The surface this nanobody covers on argininosuccinate lyase from Pseudomonadota is a patch of β-strands and their adjoining loops. One long loop is crowded with aspartates and glutamates, and a tyrosine and a tryptophan offer some aromatic surface among the charges. Nothing here has been measured: both the structures and the effects on binding are computational predictions.

The target sequence is MKTVLRIAALMALTAWSGTAAANTFSLTIVNKTRSVVEAFYTSPVGEDDWEEDMLGDEVIAPGKQKTIRFKDDRNVCKYDMRFEFGGGDLEPLEDTQNLCDLGTYTITE

The starting nanobody is DVQLVESGGGLVQPGGSLRLSCAASGFTFNIRVMGWFRQAPGKEREFIGAIRLKLGIIFYAVSVKGRFTISRDNSKNTLYLQMNSLRPEDTAVYYCAADALSKKTSGYIEYWGQGTLVTVSS

Backbone model:
Amino acid sequence: MKTVLRIAALMALTAWSGTAAANTFSLTIVNKTRSVVEAFYTSPVGEDDWEEDMLGDEVIAPGKQKTIRFKDDRNVCKYDMRFEFGGGDLEPLEDTQNLCDLGTYTITE
Amino acid sequence: DVQLVESGGGLVQPGGSLRLSCAASGFTFNIRVMGWFRQAPGKEREFIGAIRLKLGIIFYAVSVKGRFTISRDNSKNTLYLQMNSLRPEDTAVYYCAADALSKKTSGYIEYWGQGTLVTVSS
Repeated sequence: MKTVLRIAALMALTAWSGTAAANTFSLTIVNKTRSVVEAFYTSPVGEDDWEEDMLGDEVIAPGKQKTIRFKDDRNVCKYDMRFEFGGGDLEPLEDTQNLCDLGTYTITE
Repeated sequence: DVQLVESGGGLVQPGGSLRLSCAASGFTFNIRVMGWFRQAPGKEREFIGAIRLKLGIIFYAVSVKGRFTISRDNSKNTLYLQMNSLRPEDTAVYYCAADALSKKTSGYIEYWGQGTLVTVSS
């Protein structure tokens, strides 16, 4: 009979009394299309609903860029994205990216 | 809940004019597009025109361009459809629609009014 050594690993659960850290990063959207980026929606991957327009009342004109700050207490990096274009000349663009380390997202036609 | 209530439909003579209204209420999120559709008996629902609310950009179907005008009153959350030079083929139920883009998997999320009947006849 082979004796199976059972190692009971007692994991000492050290209680970390820390406040939840906000996940804060910046993303620069570069609009290299002929159209205005009218809206930018995001939502964590796995959520069913889009969150609010990240541009607010602003837009990104053709050839321009805008830097957007993310502050998300959920400690999430993977987001679904949706860009909508004014004027109706470009179809909406959807993508999924890890936004925490991306830095820059460039929209081309 | 978003509610859209159309009014202003009725009977009008050919060549006449009519103004439809759509009162929007119950917003818990920003509506990004509002528009008008119509459906004649036995026909598919037909796009008439829409406004993108952020920039105020307006689009019209070719069949109504030059005759119909979309406008709004921001202080009252009301969308208007001014219909001029009406023809018998404009007879239909006219619907107000709004798109708030709430669900990822549905594409457009559309809110519809109950419709208002427009009859163009002698």

Numbering runs sequentially along each chain, not by an antibody scheme. At the start, the binder's CDR2 pairs Arg52 with target Glu38 and Glu84, and Lys54 with target Asp53. In CDR3, Leu101 rests on target Tyr41 and Trp50, while Lys103 and Lys104 meet the acidic loop. This design is the first baseline, and each variant is built on the best design so far and compared with it.

The predicted effect of K103S, in CDR3, on binding is favorable. The lysine's salt bridge to target Asp49 gives way to a serine hydrogen bond with target Asp48, and the binder's Thr105 picks up hydrogen bonds to the same aspartate. A backbone bond from binder Ser102 to target Trp50 is lost, but the smaller side chain probably lets CDR3 settle against Asp48. K103S joins the baseline.

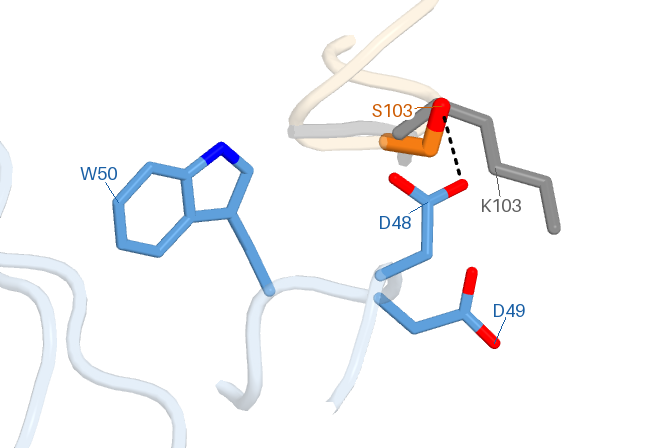
K103S beside target Asp48, Asp49 and Trp50, with the old side chain in gray, the new one in orange and the target's residues in blue. Here and below, any dashes link polar atoms that lie close in one sampled model; the text goes by what most predictions agree on, which may be fewer bonds.

The K54H/S103H variant is expected to leave the nanobody far less able to bind. In the baseline, Lys54 of CDR2 pairs with target Asp53 and hydrogen-bonds to the backbone of target Glu38, Gly56 and Glu58, while Ser103 holds target Asp48. The variant cannot be placed reliably. Histidine, shorter and mostly neutral, seems a poor substitute for that lysine, though either mutation could be responsible.

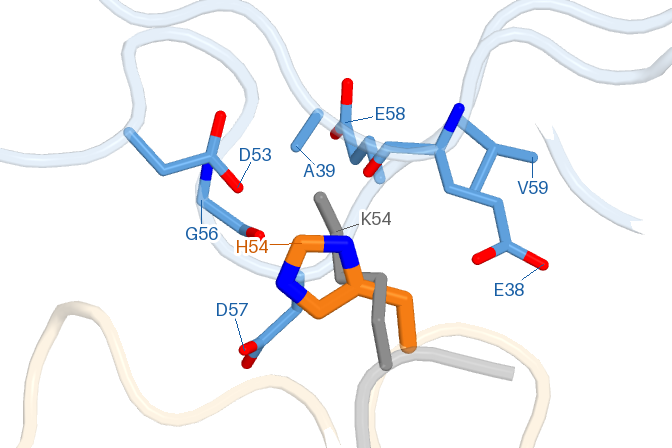
K54H among target Glu38, Asp53, Gly56 and Glu58.

Swap in S103I and the nanobody ends up a much weaker binder in the prediction. No dependable pose emerges to replace the one in which serine bonds to target Asp48. Since the long, flexible lysine is accommodated here, I suspect the trouble is branching close to the backbone.

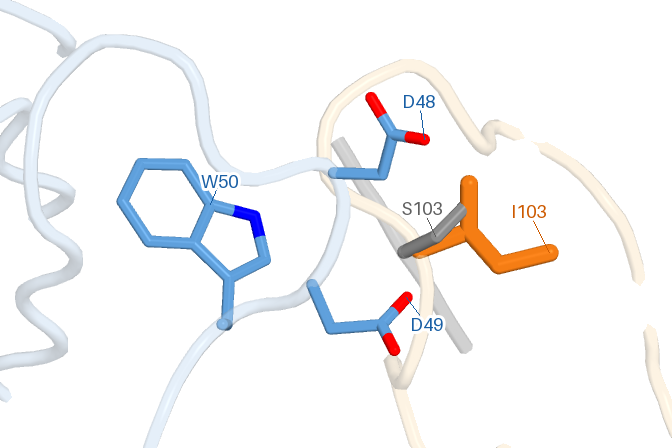
S103I next to target Asp48, Asp49 and Trp50.

Per the model, binding after R52N/K104V moves sharply downward. Arg52 in CDR2 normally pairs with target Glu38. Lys104 in CDR3 pairs with target Asp80 and hydrogen-bonds to the target's Ser43 and the backbone of its Pro44 and Glu47. Removing both positive charges from an acidic interface plausibly explains why no convincing complex forms, but their shares cannot be separated.

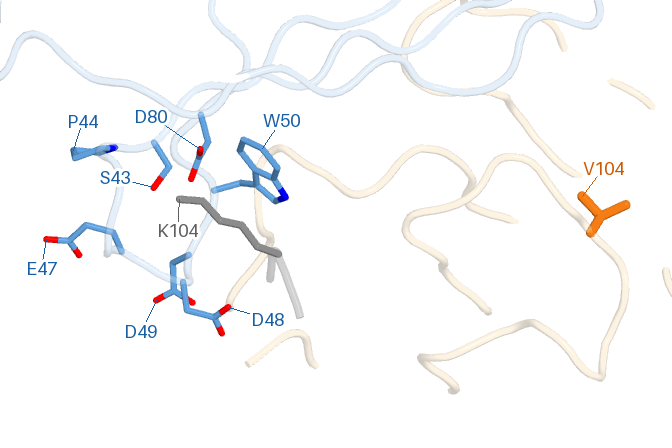
K104V laid onto the baseline pose, with target Ser43, Pro44, Glu47 and Asp80.

For L101V, the computed effect on binding is essentially nil. Valine rests on target Tyr41 and Trp50 just as leucine does, while nearby CDR3 hydrogen bonds are lost at target Asp48 and gained at Trp50 and Arg82. A smaller aliphatic group apparently covers these rings well enough. The baseline keeps leucine.

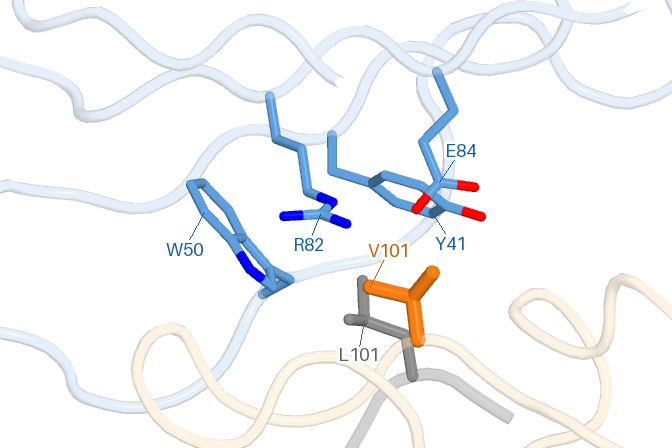
L101V against target Tyr41 and Trp50, with Arg82 and Glu84 nearby.

The K104N variant is predicted to make the nanobody much less able to bind. This time the CDR3 lysine changes alone, and that is enough to leave the pose unresolved. Asparagine can donate hydrogen bonds, but it presumably lacks the reach for target Ser43 and the loop's backbone carbonyls, and it offers target Asp80 no charge.

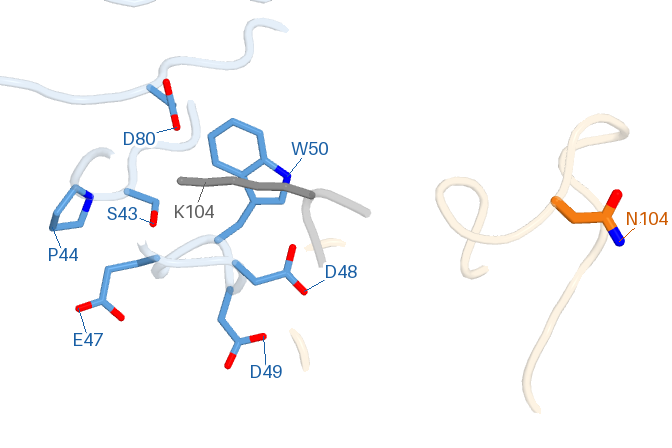
K104N superimposed on the baseline pose, among target Ser43, Pro44, Glu47 and Asp80.

Put T105S into CDR3 and the modelled nanobody binds much like the baseline. Serine preserves both the side-chain and backbone hydrogen bonding to target Asp48, so threonine's methyl group seems to add little. Thr105 stays.

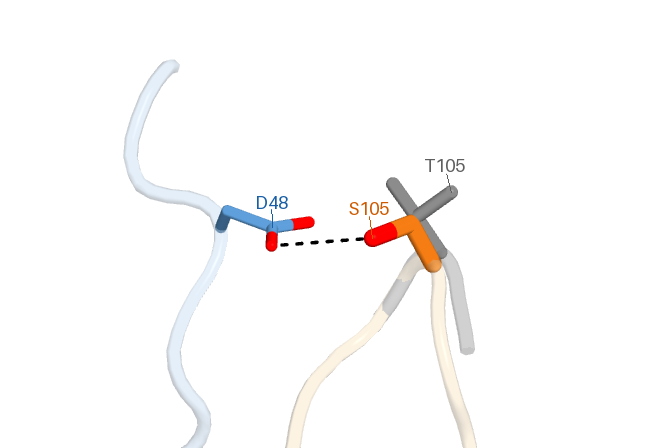
T105S alongside target Asp48.

In the calculation, binding after L101E moves downward. Leucine's contact with target Tyr41 and Trp50 gives way to an uncertain placement of the whole binder. Unlike valine, glutamate brings a charge to an aromatic patch ringed by acids, which probably costs both desolvation and repulsion.

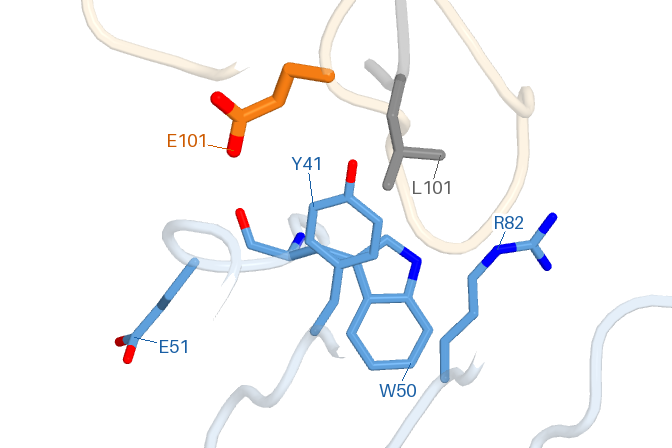
L101E near target Tyr41, Trp50, Glu51 and Arg82.

The predicted effect of R52H/L101W is strongly unfavorable. The mutations replace the CDR2 arginine that pairs with target Glu38 and the CDR3 leucine on target Tyr41 and Trp50, and no trustworthy pose results. Histidine may fail to sustain the salt bridge, tryptophan may be too large, or both.

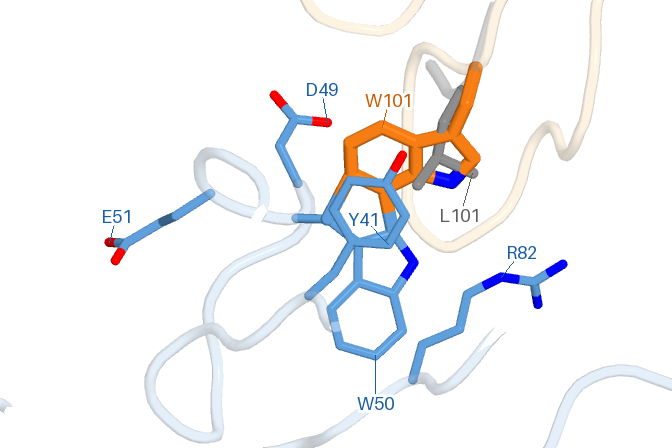
L101W with target Tyr41, Trp50 and Arg82.

The S103A variant is expected to leave the nanobody about as able to bind as before. Alanine only grazes the target loop, and the hydrogen bonds from binder positions 103 and 105 to target Asp48 disappear, while the backbone bond from Ser102 to target Trp50 returns. This suggests that small size matters more at 103 than the hydroxyl does. Serine is retained.

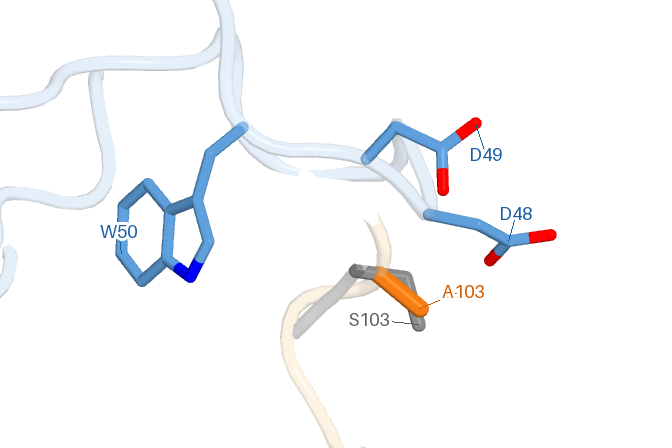
S103A beside target Asp48, Asp49 and Trp50.

Bring N30R into CDR1 and predicted binding ends up level with the baseline. Asparagine only skims the target, whereas arginine reaches the backbone of target Trp50 with a hydrogen bond. That bond may merely repay the cost of ordering a long side chain, and the mutation is not carried forward.

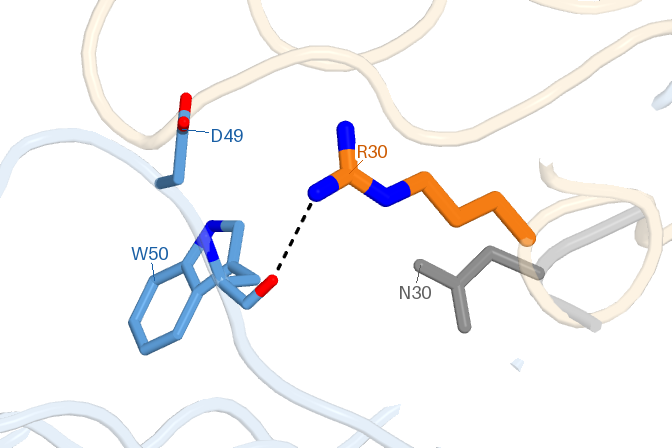
N30R near target Asp49 and Trp50, with the old binder laid onto the new pose.

Per the model, binding after F29S/S102K moves sharply upward. In CDR3, Ser102 hardly reaches target Asp49, but lysine forms a salt bridge with it and a backbone hydrogen bond with target Trp50. In CDR1, position 29 stays marginal with either residue, although neighboring Phe27 now leans on target Glu52. The new charge pair is the tempting explanation, but the mutations arrive together and neither can take sole credit. Both enter the baseline.

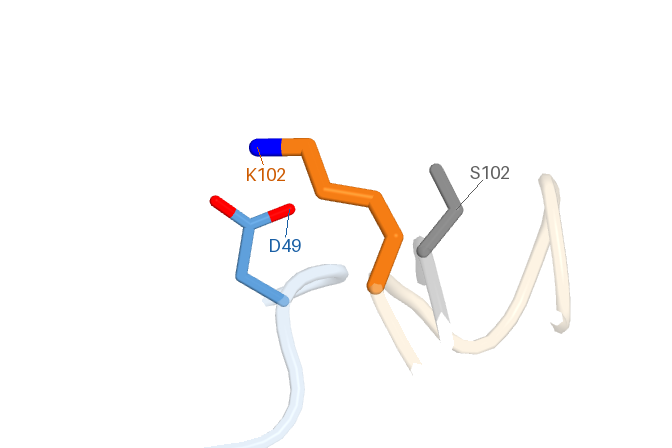
S102K facing target Asp49.

The computed effect of F27G/T105L on binding is unfavorable. Glycine removes the CDR1 ring that lies against target Glu52, and leucine in CDR3 gives up threonine's hydrogen bonds to target Asp48. The pose shifts, and binder Ser103 loses its packing against the loop. Either loss could account for the decline.

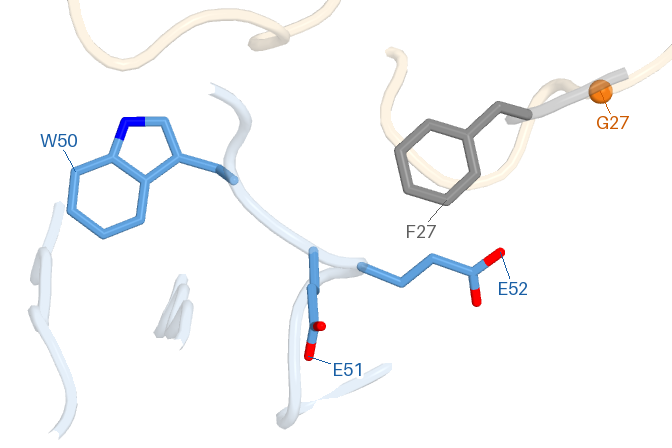
F27G near target Trp50, Glu51 and Glu52.

The Y108S variant is predicted to leave binding roughly unchanged. The CDR3 tyrosine lies against target Glu84 and hydrogen-bonds to it, while serine makes no lasting contact. The binder's Arg32 picks up a salt bridge to that glutamate, which may compensate even though it brings a like charge near target Arg82. Tyr108 remains.

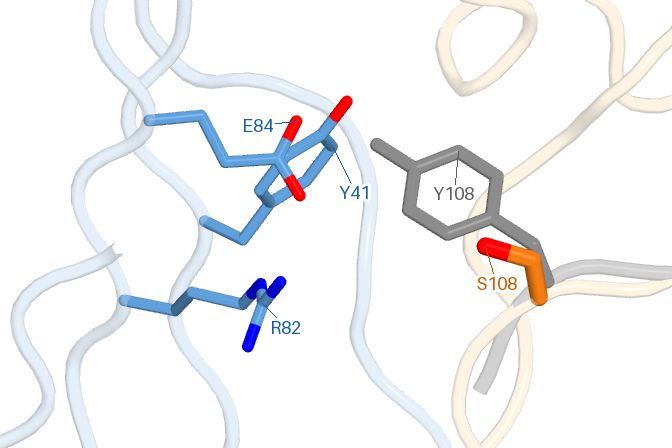
Y108S with target Tyr41, Arg82 and Glu84.

Swap in K102W and the modelled nanobody ends up a far weaker binder. Tryptophan keeps the backbone bond to target Trp50 but merely lies against target Asp49, with no salt bridge. The pose shifts, and binder Phe27 and Ser103 lose their packing. This argues for lysine at this CDR3 position, although added bulk may matter as well as lost charge.

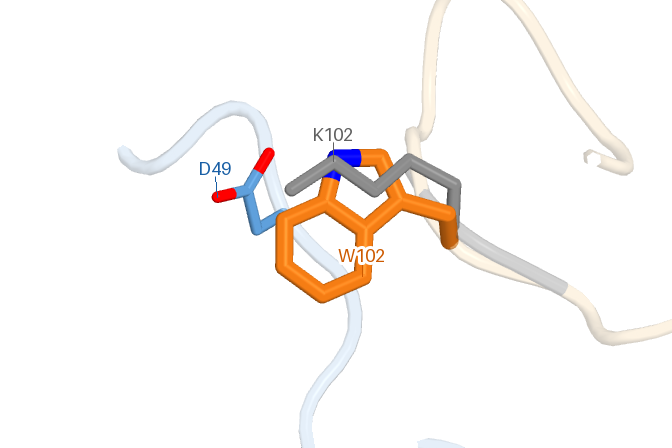
K102W next to target Asp49.

Computed binding after L101I/K104F moves steeply downward. The baseline's CDR3 contacts with target Tyr41, Trp50 and Asp80 give way to a complex too uncertain to read. Given the tolerance for valine at 101 and the cost of asparagine at 104, I suspect the phenylalanine, whose ring cannot replace lysine's polar bonds, but the isoleucine is not tested alone.

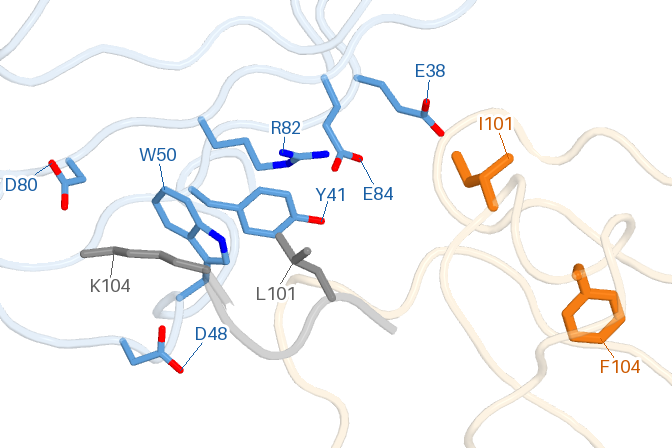
L101I/K104F laid onto the baseline pose, with target Tyr41, Asp48, Trp50 and Asp80.

For I58T, in CDR2, the predicted effect on binding is favorable. Neither isoleucine nor threonine touches the target consistently, so the contacts do not explain the gain. An indirect influence on the shape of CDR2 is conceivable. I58T joins the baseline.

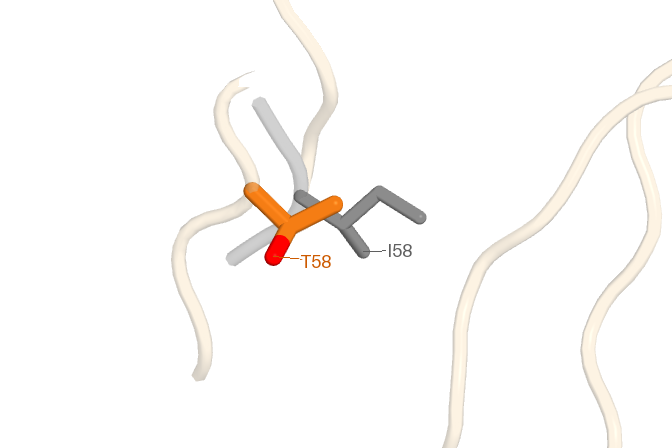
I58T, with no target residue close enough to be drawn.

The S29R/N30R variant is expected to leave the nanobody less able to bind. In this baseline, Asn30 of CDR1 sits against target Tyr41 and hydrogen-bonds to the backbone of target Glu51 and Asp53. Arg30 trades those for a salt bridge with target Asp57, and Arg29 adds bonds to the target backbone at Trp50 and Glu51. Meanwhile binder Phe27 comes off target Glu52, and Ser103 loses its bond to target Asp48. The new interactions apparently do not repay those displaced.

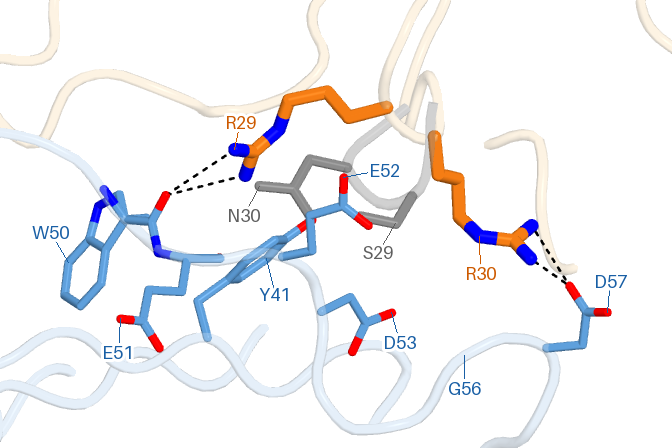
S29R/N30R among target Tyr41, Trp50, Glu51, Glu52, Asp53 and Asp57.

The best design overall carries F29S/I58T/S102K/K103S. It is predicted to bind far better than the start, with moderate confidence in the modelled interface.

Its sequence is DVQLVESGGGLVQPGGSLRLSCAASGFTSNIRVMGWFRQAPGKEREFIGAIRLKLGITFYAVSVKGRFTISRDNSKNTLYLQMNSLRPEDTAVYYCAADALKSKTSGYIEYWGQGTLVTVSS

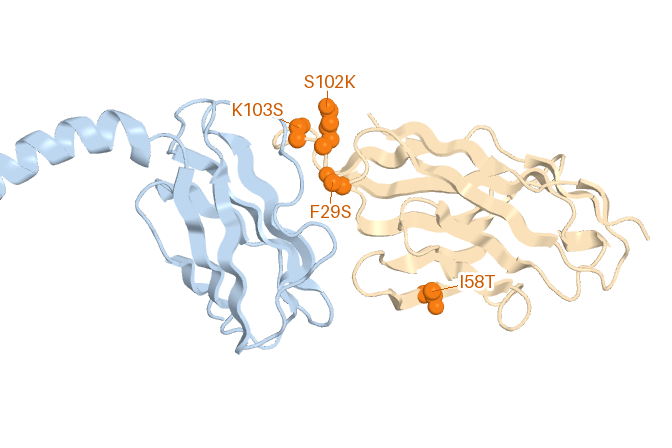
The whole final complex, with the target in pale blue, the binder in pale orange and the side chains that differ from the start as orange spheres.

Against this surface, the predictions favor a CDR3 that fits closely along the acidic loop. They call for lysine at 104, reaching target Asp80, Ser43 and the loop backbone, and lysine at 102 beside target Asp49. Between them, binder position 103 does best small, as serine or alanine, and 101 suits a modest aliphatic residue, leucine or valine, over target Tyr41 and Trp50. Threonine or serine serves at binder position 105, threonine is preferred to isoleucine at 58, and Tyr108 is replaceable. The binder's Arg52, Lys54 and Phe27 look worth keeping, though each is changed only alongside another mutation.

The predictions disfavor replacing Lys104, or putting isoleucine at 103, tryptophan at 102 or an acid at 101. Nor do they reward positive charge everywhere, since added arginines in CDR1 are neutral at best. Charge seems to pay where it meets a partner without disturbing the contacts around it.